A nanobody against a Sulfobacillus EthD family reductase

The target was an EthD family reductase from Sulfobacillus.

Target sequence: MVSLFALYRRPADEAAFLDYYRNHHVPLARTMPGLLSLEWGHPSALAPGESAEWYIVAEMRFANRAAMDAALASSEGRAALRDVQQFAGNLVTMRVVNWE

Starting nanobody, numbered sequentially along the chain: QVQLVESGGGPVEAGGSLRLSCAASGRIFDDDLIAWFRQAPGKEREFLSVLRWSGELLSIADSVKGRFTMSRDPAKITVYLQMNGLKPEDTAVYYCAATDPDFILFARAWWAYEDWGQGTQVTVSS

Structure prediction before any mutation:
Amino acid sequence: MVSLFALYRRPADEAAFLDYYRNHHVPLARTMPGLLSLEWGHPSALAPGESAEWYIVAEMRFANRAAMDAALASSEGRAALRDVQQFAGNLVTMRVVNWE
Amino acid sequence: QVQLVESGGGPVEAGGSLRLSCAASGRIFDDDLIAWFRQAPGKEREFLSVLRWSGELLSIADSVKGRFTMSRDPAKITVYLQMNGLKPEDTAVYYCAATDPDFILFARAWWAYEDWGQGTQVTVSS
Repeated sequence: MVSLFALYRRPADEAAFLDYYRNHHVPLARTMPGLLSLEWGHPSALAPGESAEWYIVAEMRFANRAAMDAALASSEGRAALRDVQQFAGNLVTMRVVNWE
Repeated sequence: QVQLVESGGGPVEAGGSLRLSCAASGRIFDDDLIAWFRQAPGKEREFLSVLRWSGELLSIADSVKGRFTMSRDPAKITVYLQMNGLKPEDTAVYYCAATDPDFILFARAWWAYEDWGQGTQVTVSS
């Protein structure tokens, strides 16, 4: 099991960013072949009253590394990667987790 | 879409040098990304180096830093990989690849690249 995480810092226009993310980017990302699940949300800071470092965290799950690579190489995956670069290229960090 | 053709591979003794060429044709923009990868038998494609077509070197893999140098010749529409101090572990098929700047965040990952050459074999004997 492998997870691809996308971590987004807070944008200048939160409402416009969230609207695009929820209504355009997420539906596009859900088209990737071999994607088992996509969940996303707003992190909260551990301490009350503090700002979280990340505005949005998304987890995309795949059966294994090969399945994830094939999804990202697909036409659907490339479209999602292009989209994330365009709307959030200066805000996004992406990481792969290989679960124990 | 860019057409890419690698050349300059072949057998070489350990410690030797080779210069690979990647001739490009089709439409190339200054901000397009051109990269070298290699693939040894049974392994995944390994990132080596990437530049913008404008000439800006963006990244080089630590495993080859100091030994490999990427460059381009805009007049010949060609990129080069100068490989020095070759070792048997450098034996692989070497590929050049191209993509547009919308994939710059992923420039070190093989799945970000749309256009690939056929590859050229480099074989380093001990």

All structures and binding outcomes described here came from computational prediction rather than measurement.

The first variant changed the binder's CDR3 with Y113N, and predicted binding was much weaker than for the starting design, which served as the reference. Y113 had only grazed target R78, yet with asparagine there the complex could not be placed reliably. So marginal a contact did not explain the loss. The aromatic ring may instead have supported the shape of the loop.

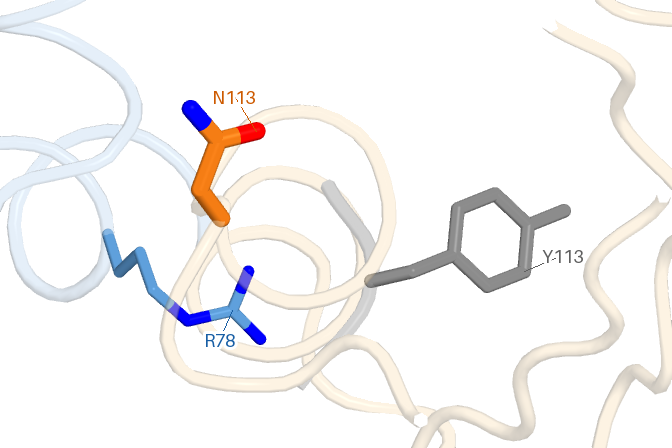
Y113N is overlaid on the reference pose near target R78, with the old side chain in gray, the new one in orange and target residues in blue. The close-ups each come from a single predicted structure, whose polar contacts are dashed; the description keeps to bonds found in a majority of the models.

D100E, also in CDR3, left predicted binding about the same. The aspartate had formed a salt bridge with R82, on a target helix, and the glutamate did likewise. A long, flexible arginine could presumably reach the carboxylate at either length. The reference kept D100.

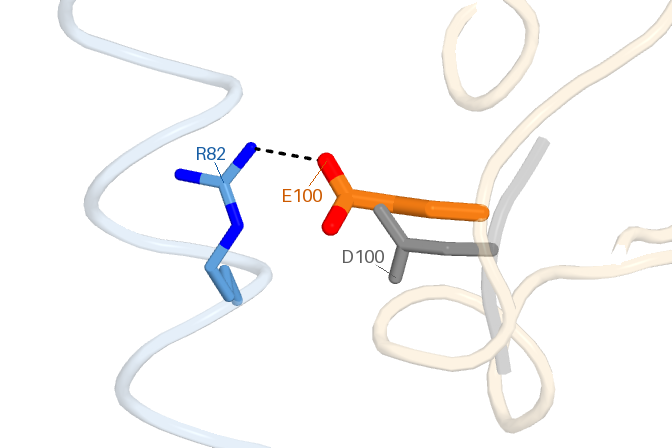
The D100E change is shown with target R82.

Shortening another CDR3 acid, with E114D, made no real difference to the modelled interface. Both glutamate and aspartate paired with target R78, suggesting that this arginine also tolerated a difference in reach. The change was not carried forward.

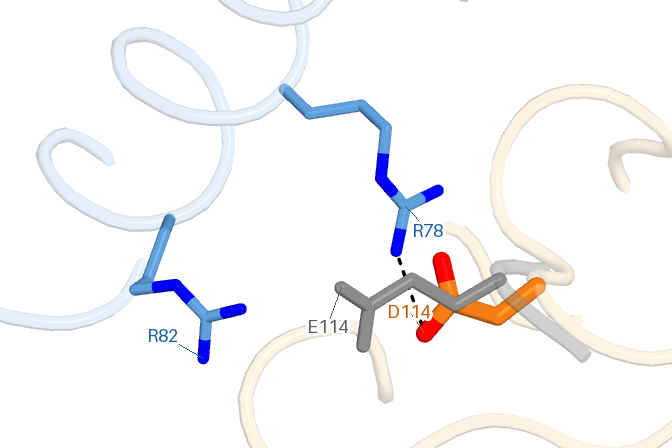
The E114D change is shown with target R78 and R82.

F106S in CDR3 was expected to reduce affinity. The phenylalanine had rested on a hydrophobic patch made of the target's helical L81 and V84 and its strand residue M94, whereas the small, polar serine only brushed L81. Binder L105 picked up packing against target V92 and M94 but lost its hydrogen bond to the target's Q85, and binder W110 came away from target D69. The rearrangement apparently could not make up for the missing ring.

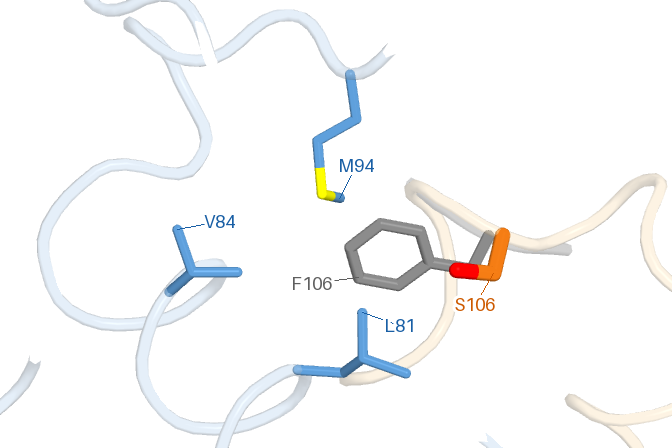
The F106S change is shown with target L81, V84 and M94.

With D102K, the modelled interface deteriorated sharply. This CDR3 aspartate had lain against target R82 and formed a salt bridge with it, while the lysine variant had no dependable bound arrangement. The likely difficulty was a positive charge placed beside an arginine, turning attraction into repulsion.

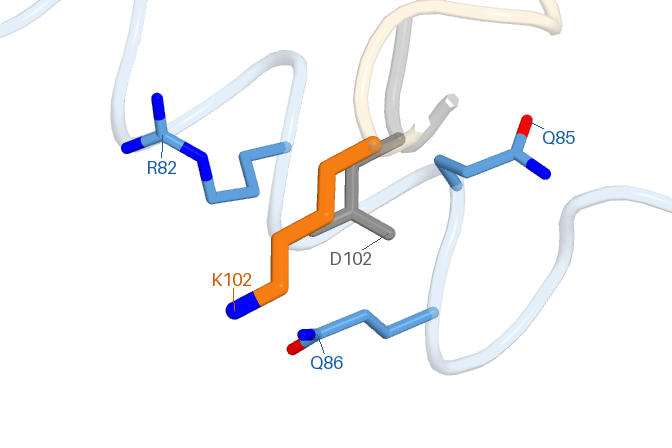
The D102K change is shown with target R82, Q85 and Q86.

Y113Q gave a far poorer predicted binder. The tyrosine's light contact with target R78 again gave way to an uncertain pose. Glutamine reaches further than asparagine but did no better, which suggested that a polar amide could not stand in for the ring at either length.

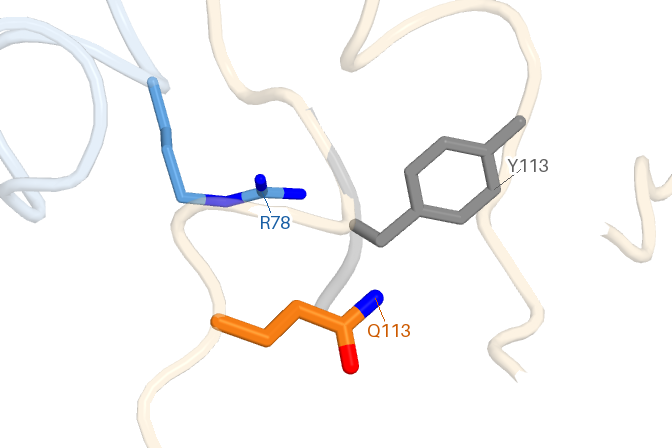
Y113Q is overlaid on the reference pose beside target R78.

The CDR3 combination P101K+F106I+Y113R+E114R was expected to hurt binding badly. In the reference, P101 and Y113 had skimmed target Q85 and R78 respectively, F106 had covered the hydrophobic patch, and E114 had paired with R78. The variant yielded no trustworthy complex. It brought several positive charges toward a surface bearing arginines and removed two aromatic rings, so there were plausible causes but no way to separate them.

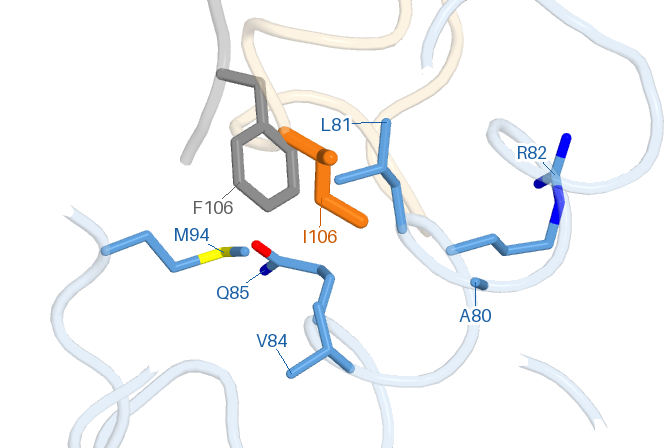
F106I is overlaid on the reference pose with target A80, L81, R82, V84, Q85 and M94.

Predicted binding was stronger with F106Y, and this variant became the reference. Like phenylalanine, the tyrosine packed against target L81 and M94. It no longer packed against V84, but it added a hydrogen bond to the backbone of L81. Set beside the serine result, this suggested that a hydroxyl was useful here when carried on a ring large enough to cover the patch.

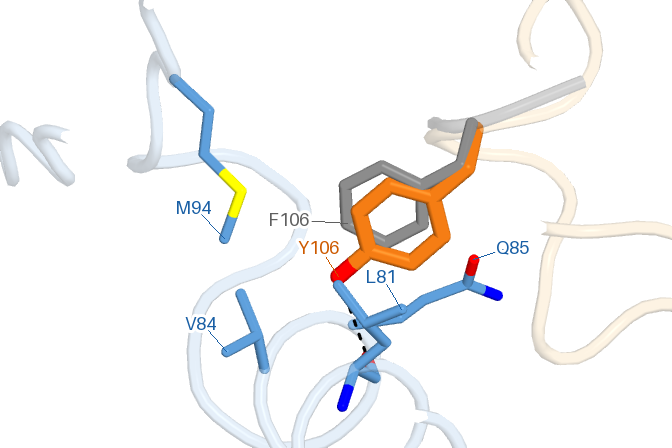
The F106Y change is shown with target L81, V84, Q85 and M94.

On that background, Y113R was expected to reduce affinity greatly. The tyrosine had still made only glancing contact with target R78, and the arginine variant could not be positioned with confidence. Repulsion from R78 may have contributed, but neutral asparagine and glutamine had fared as poorly. A structural role for the tyrosine within the binder fitted all three results better.

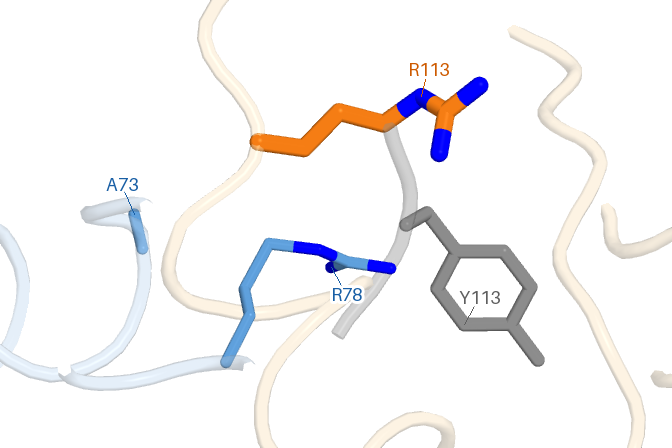
Y113R is overlaid on the reference pose with target A73 and R78.

E114D, now alongside Y106, again left predicted affinity essentially unchanged. The glutamate had both packed against target R78 and formed a salt bridge with it, while the aspartate kept only the bridge. The charge pairing seemed to matter more than the extra packing, and the reference retained E114.

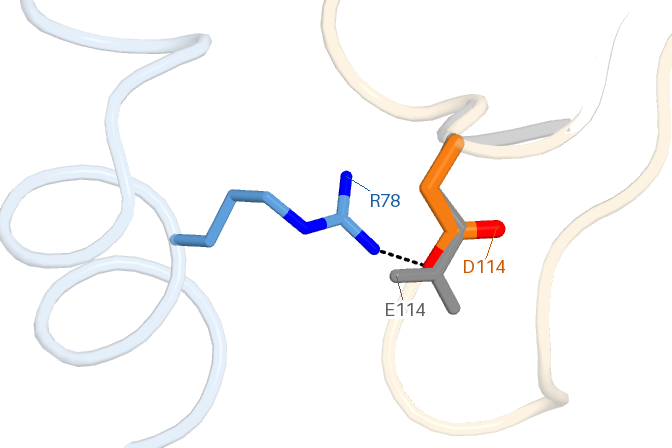
The E114D change is shown beside target R78.

P101G+F103L+Y106F+E114D, all in CDR3, made the modelled interface much worse. The variant still had plenty of contacts. G101 made a backbone hydrogen bond to target Q85, which the proline had hardly reached. L103 packed on target L81 and R82 where the phenylalanine had packed on R78 and R82. F106 regained target V84 but lacked the tyrosine's hydrogen bond, and D114 paired with both arginines. Elsewhere in the binder, D102 gave up its salt bridge to R82 and gained a backbone hydrogen bond to Q85, while Y113 took over from A112 in bonding to R78.

These exchanges did not account for so large a decline. Replacing a rigid proline with glycine may have loosened the loop, but that change was not tested alone.

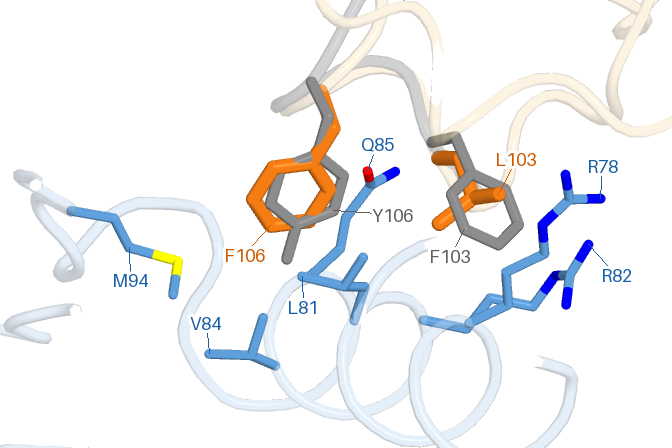
Y106F and F103L are shown with target R78, L81, R82, V84, Q85 and M94.

T99R, near the start of CDR3, led to far weaker predicted binding. The threonine had been hydrogen bonded to target R78, and no reliable pose emerged with arginine in its place. A bulky cation probably suited this spot poorly, since it could both crowd and repel the target's arginine.

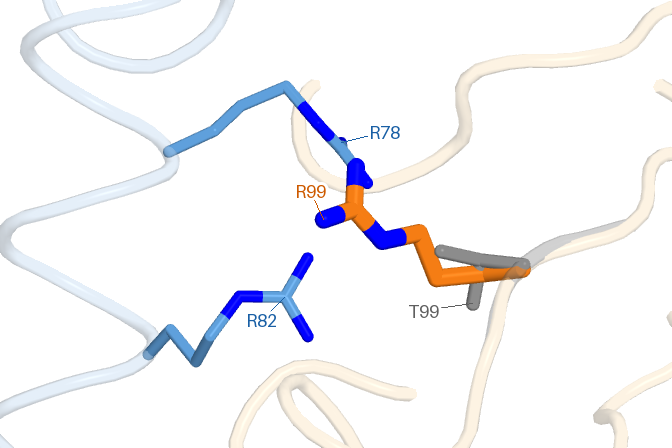
T99R is overlaid on the reference pose with target R78 and R82.

The CDR3 change L105Q produced a poorer predicted binder. The leucine had sat loosely against target Q85, G89 and V92, and the glutamine made a hydrogen bond to Q85. Binder W110 also gained packing on target A73. However, the neighbouring Y106 lost both its hydrogen bond to target L81 and its packing on M94. The new polar contact seemed to come at the price of unseating a more valuable residue.

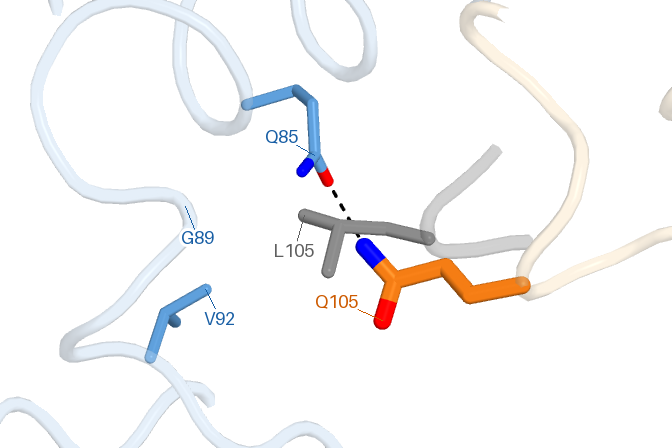
The L105Q change is shown with target Q85, G89 and V92.

For F103L+Y106S+W110R+A112G, predicted affinity fell steeply. These CDR3 positions had spanned much of the site, with F103 against the target's arginines, Y106 on L81 and M94, W110 against D69, and A112 making a backbone hydrogen bond to R78. The variant had no convincing pose. Serine at 106 had already been unfavorable alone, but with three aromatic side chains removed together, no single change could be blamed.

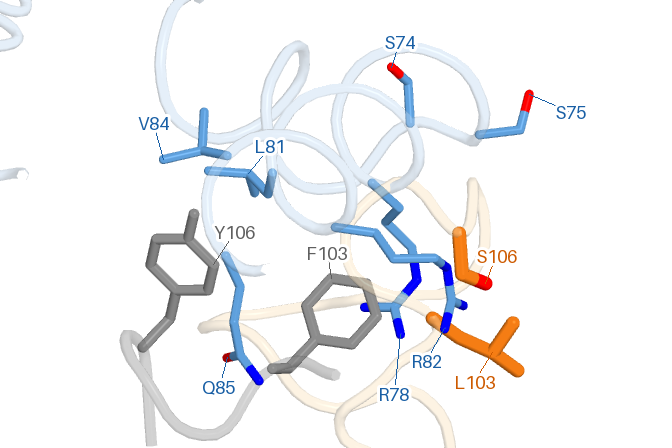
Y106S and F103L are overlaid on the reference pose with target S74, S75, R78, L81, R82, V84 and Q85.

F103L by itself was expected to enhance affinity, and it joined Y106 in the new reference. The phenylalanine had packed on target R78 and R82, and the leucine kept both while also reaching L81. Its smaller, branched side chain may have fitted better between the nonpolar stems of the arginines. Binder E114 gained a salt bridge to R82, while D102 lost its own and A112 lost its hydrogen bond to R78. The D102 salt bridge therefore looked dispensable, and the two earlier combinations containing F103L had probably suffered from their other changes.

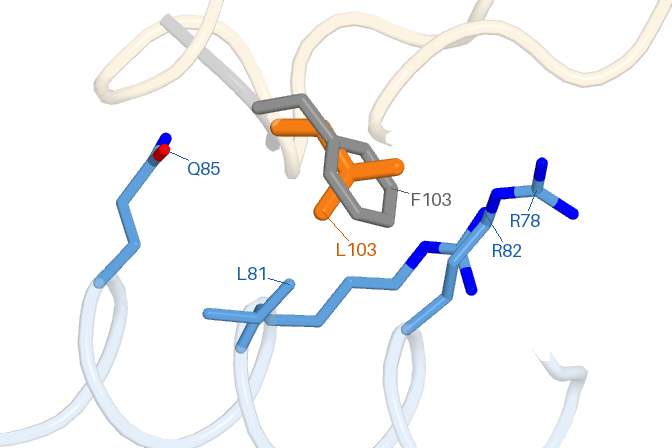
The F103L change is shown with target R78, L81, R82 and Q85.

The modelled interface deteriorated severely with L105H+Y106L+W111L+E114L in CDR3. Before these changes, L105 had packed and hydrogen bonded with target Q85, Y106 had engaged L81 and M94, and E114 had lain against R78 while pairing with R82. W111 had stretched across target D69, L72, A73 and L81, with a backbone hydrogen bond to R78. Afterward the binder could not be placed reliably. Leucines would be unlikely to replace either the broad rings or the negative charge, though the individual costs remained unknown.

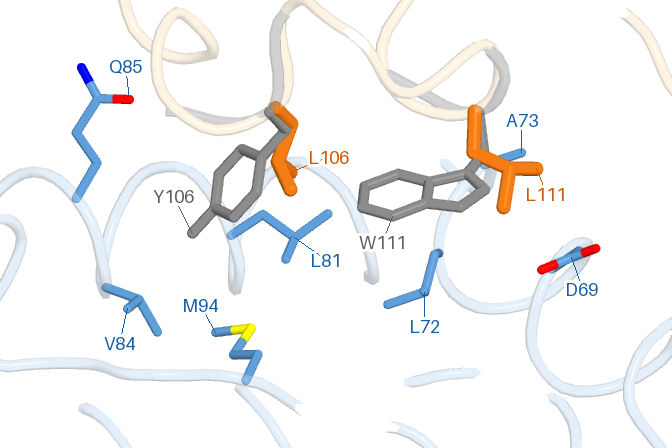
W111L and Y106L are overlaid on the reference pose with target D69, L72, A73, L81, V84, Q85 and M94.

I34M+D102G+Y106F+A109Y gave a better predicted binder and became the reference. Position 34 in CDR1 and position 109 in CDR3 made no consistent contact with the target before or after, so any effect from them was probably indirect. D102 had packed on target R82, whereas G102 made a backbone hydrogen bond to Q85, perhaps helped by glycine's wider range of backbone angles. F106 gave up the tyrosine's hydrogen bond and again covered target L81, V84 and M94. Binder W110 gained packing on target A73, and W111 lost its hydrogen bond to R78. The gain belonged to the combination, and it did not show that phenylalanine had become preferable to tyrosine.

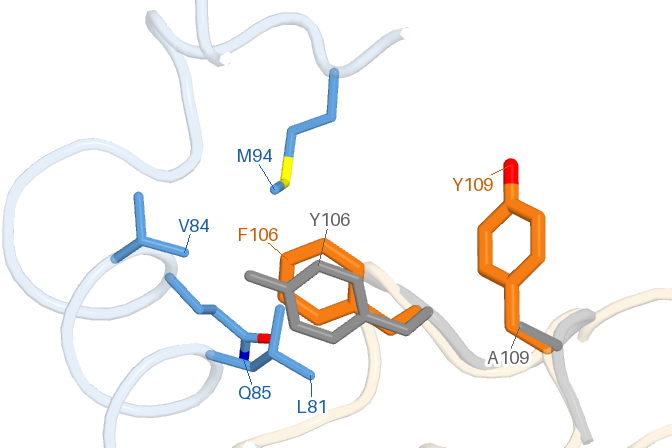
Y106F and A109Y are shown with target L81, V84, Q85 and M94.

That variant was the best design overall, with a confidently modelled interface and far stronger predicted binding than the start. It carried I34M+D102G+F103L+A109Y, position 106 having returned to phenylalanine.

Final nanobody sequence: QVQLVESGGGPVEAGGSLRLSCAASGRIFDDDLMAWFRQAPGKEREFLSVLRWSGELLSIADSVKGRFTMSRDPAKITVYLQMNGLKPEDTAVYYCAATDPGLILFARYWWAYEDWGQGTQVTVSS

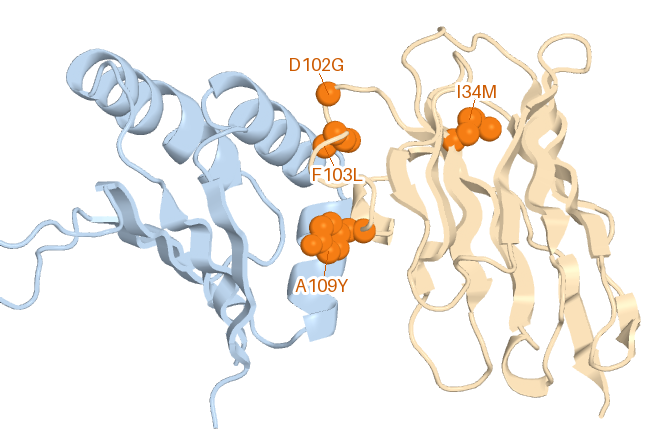
The final complex is shown with the target in pale blue, the binder in pale orange and the side chains that differ from the start as orange spheres.

Overall, the predictions favored a CDR3 that laid hydrophobic side chains along the target's helical surface around L81 and offered acids to R78 and R82. Binder position 106 did best with an aromatic ring over target L81 and M94, either phenylalanine or tyrosine, and leucine was preferred to phenylalanine at 103. W110 and W111 together covered target D69, L72, A73 and L81 in the best design, although neither was changed alone. At binder positions 100 and 114, aspartate and glutamate served about equally. The backbone of binder residues 101, 102, 104 and 105 hydrogen bonded to target Q85, with glycine accepted at 102 and leucine preferred to glutamine at 105.

The predictions argued against positive charges near the target's arginines, notably at binder positions 99 and 102, and against a small polar residue at 106. They also favored keeping Y113, since every replacement tried was very costly despite how little the tyrosine touched the target.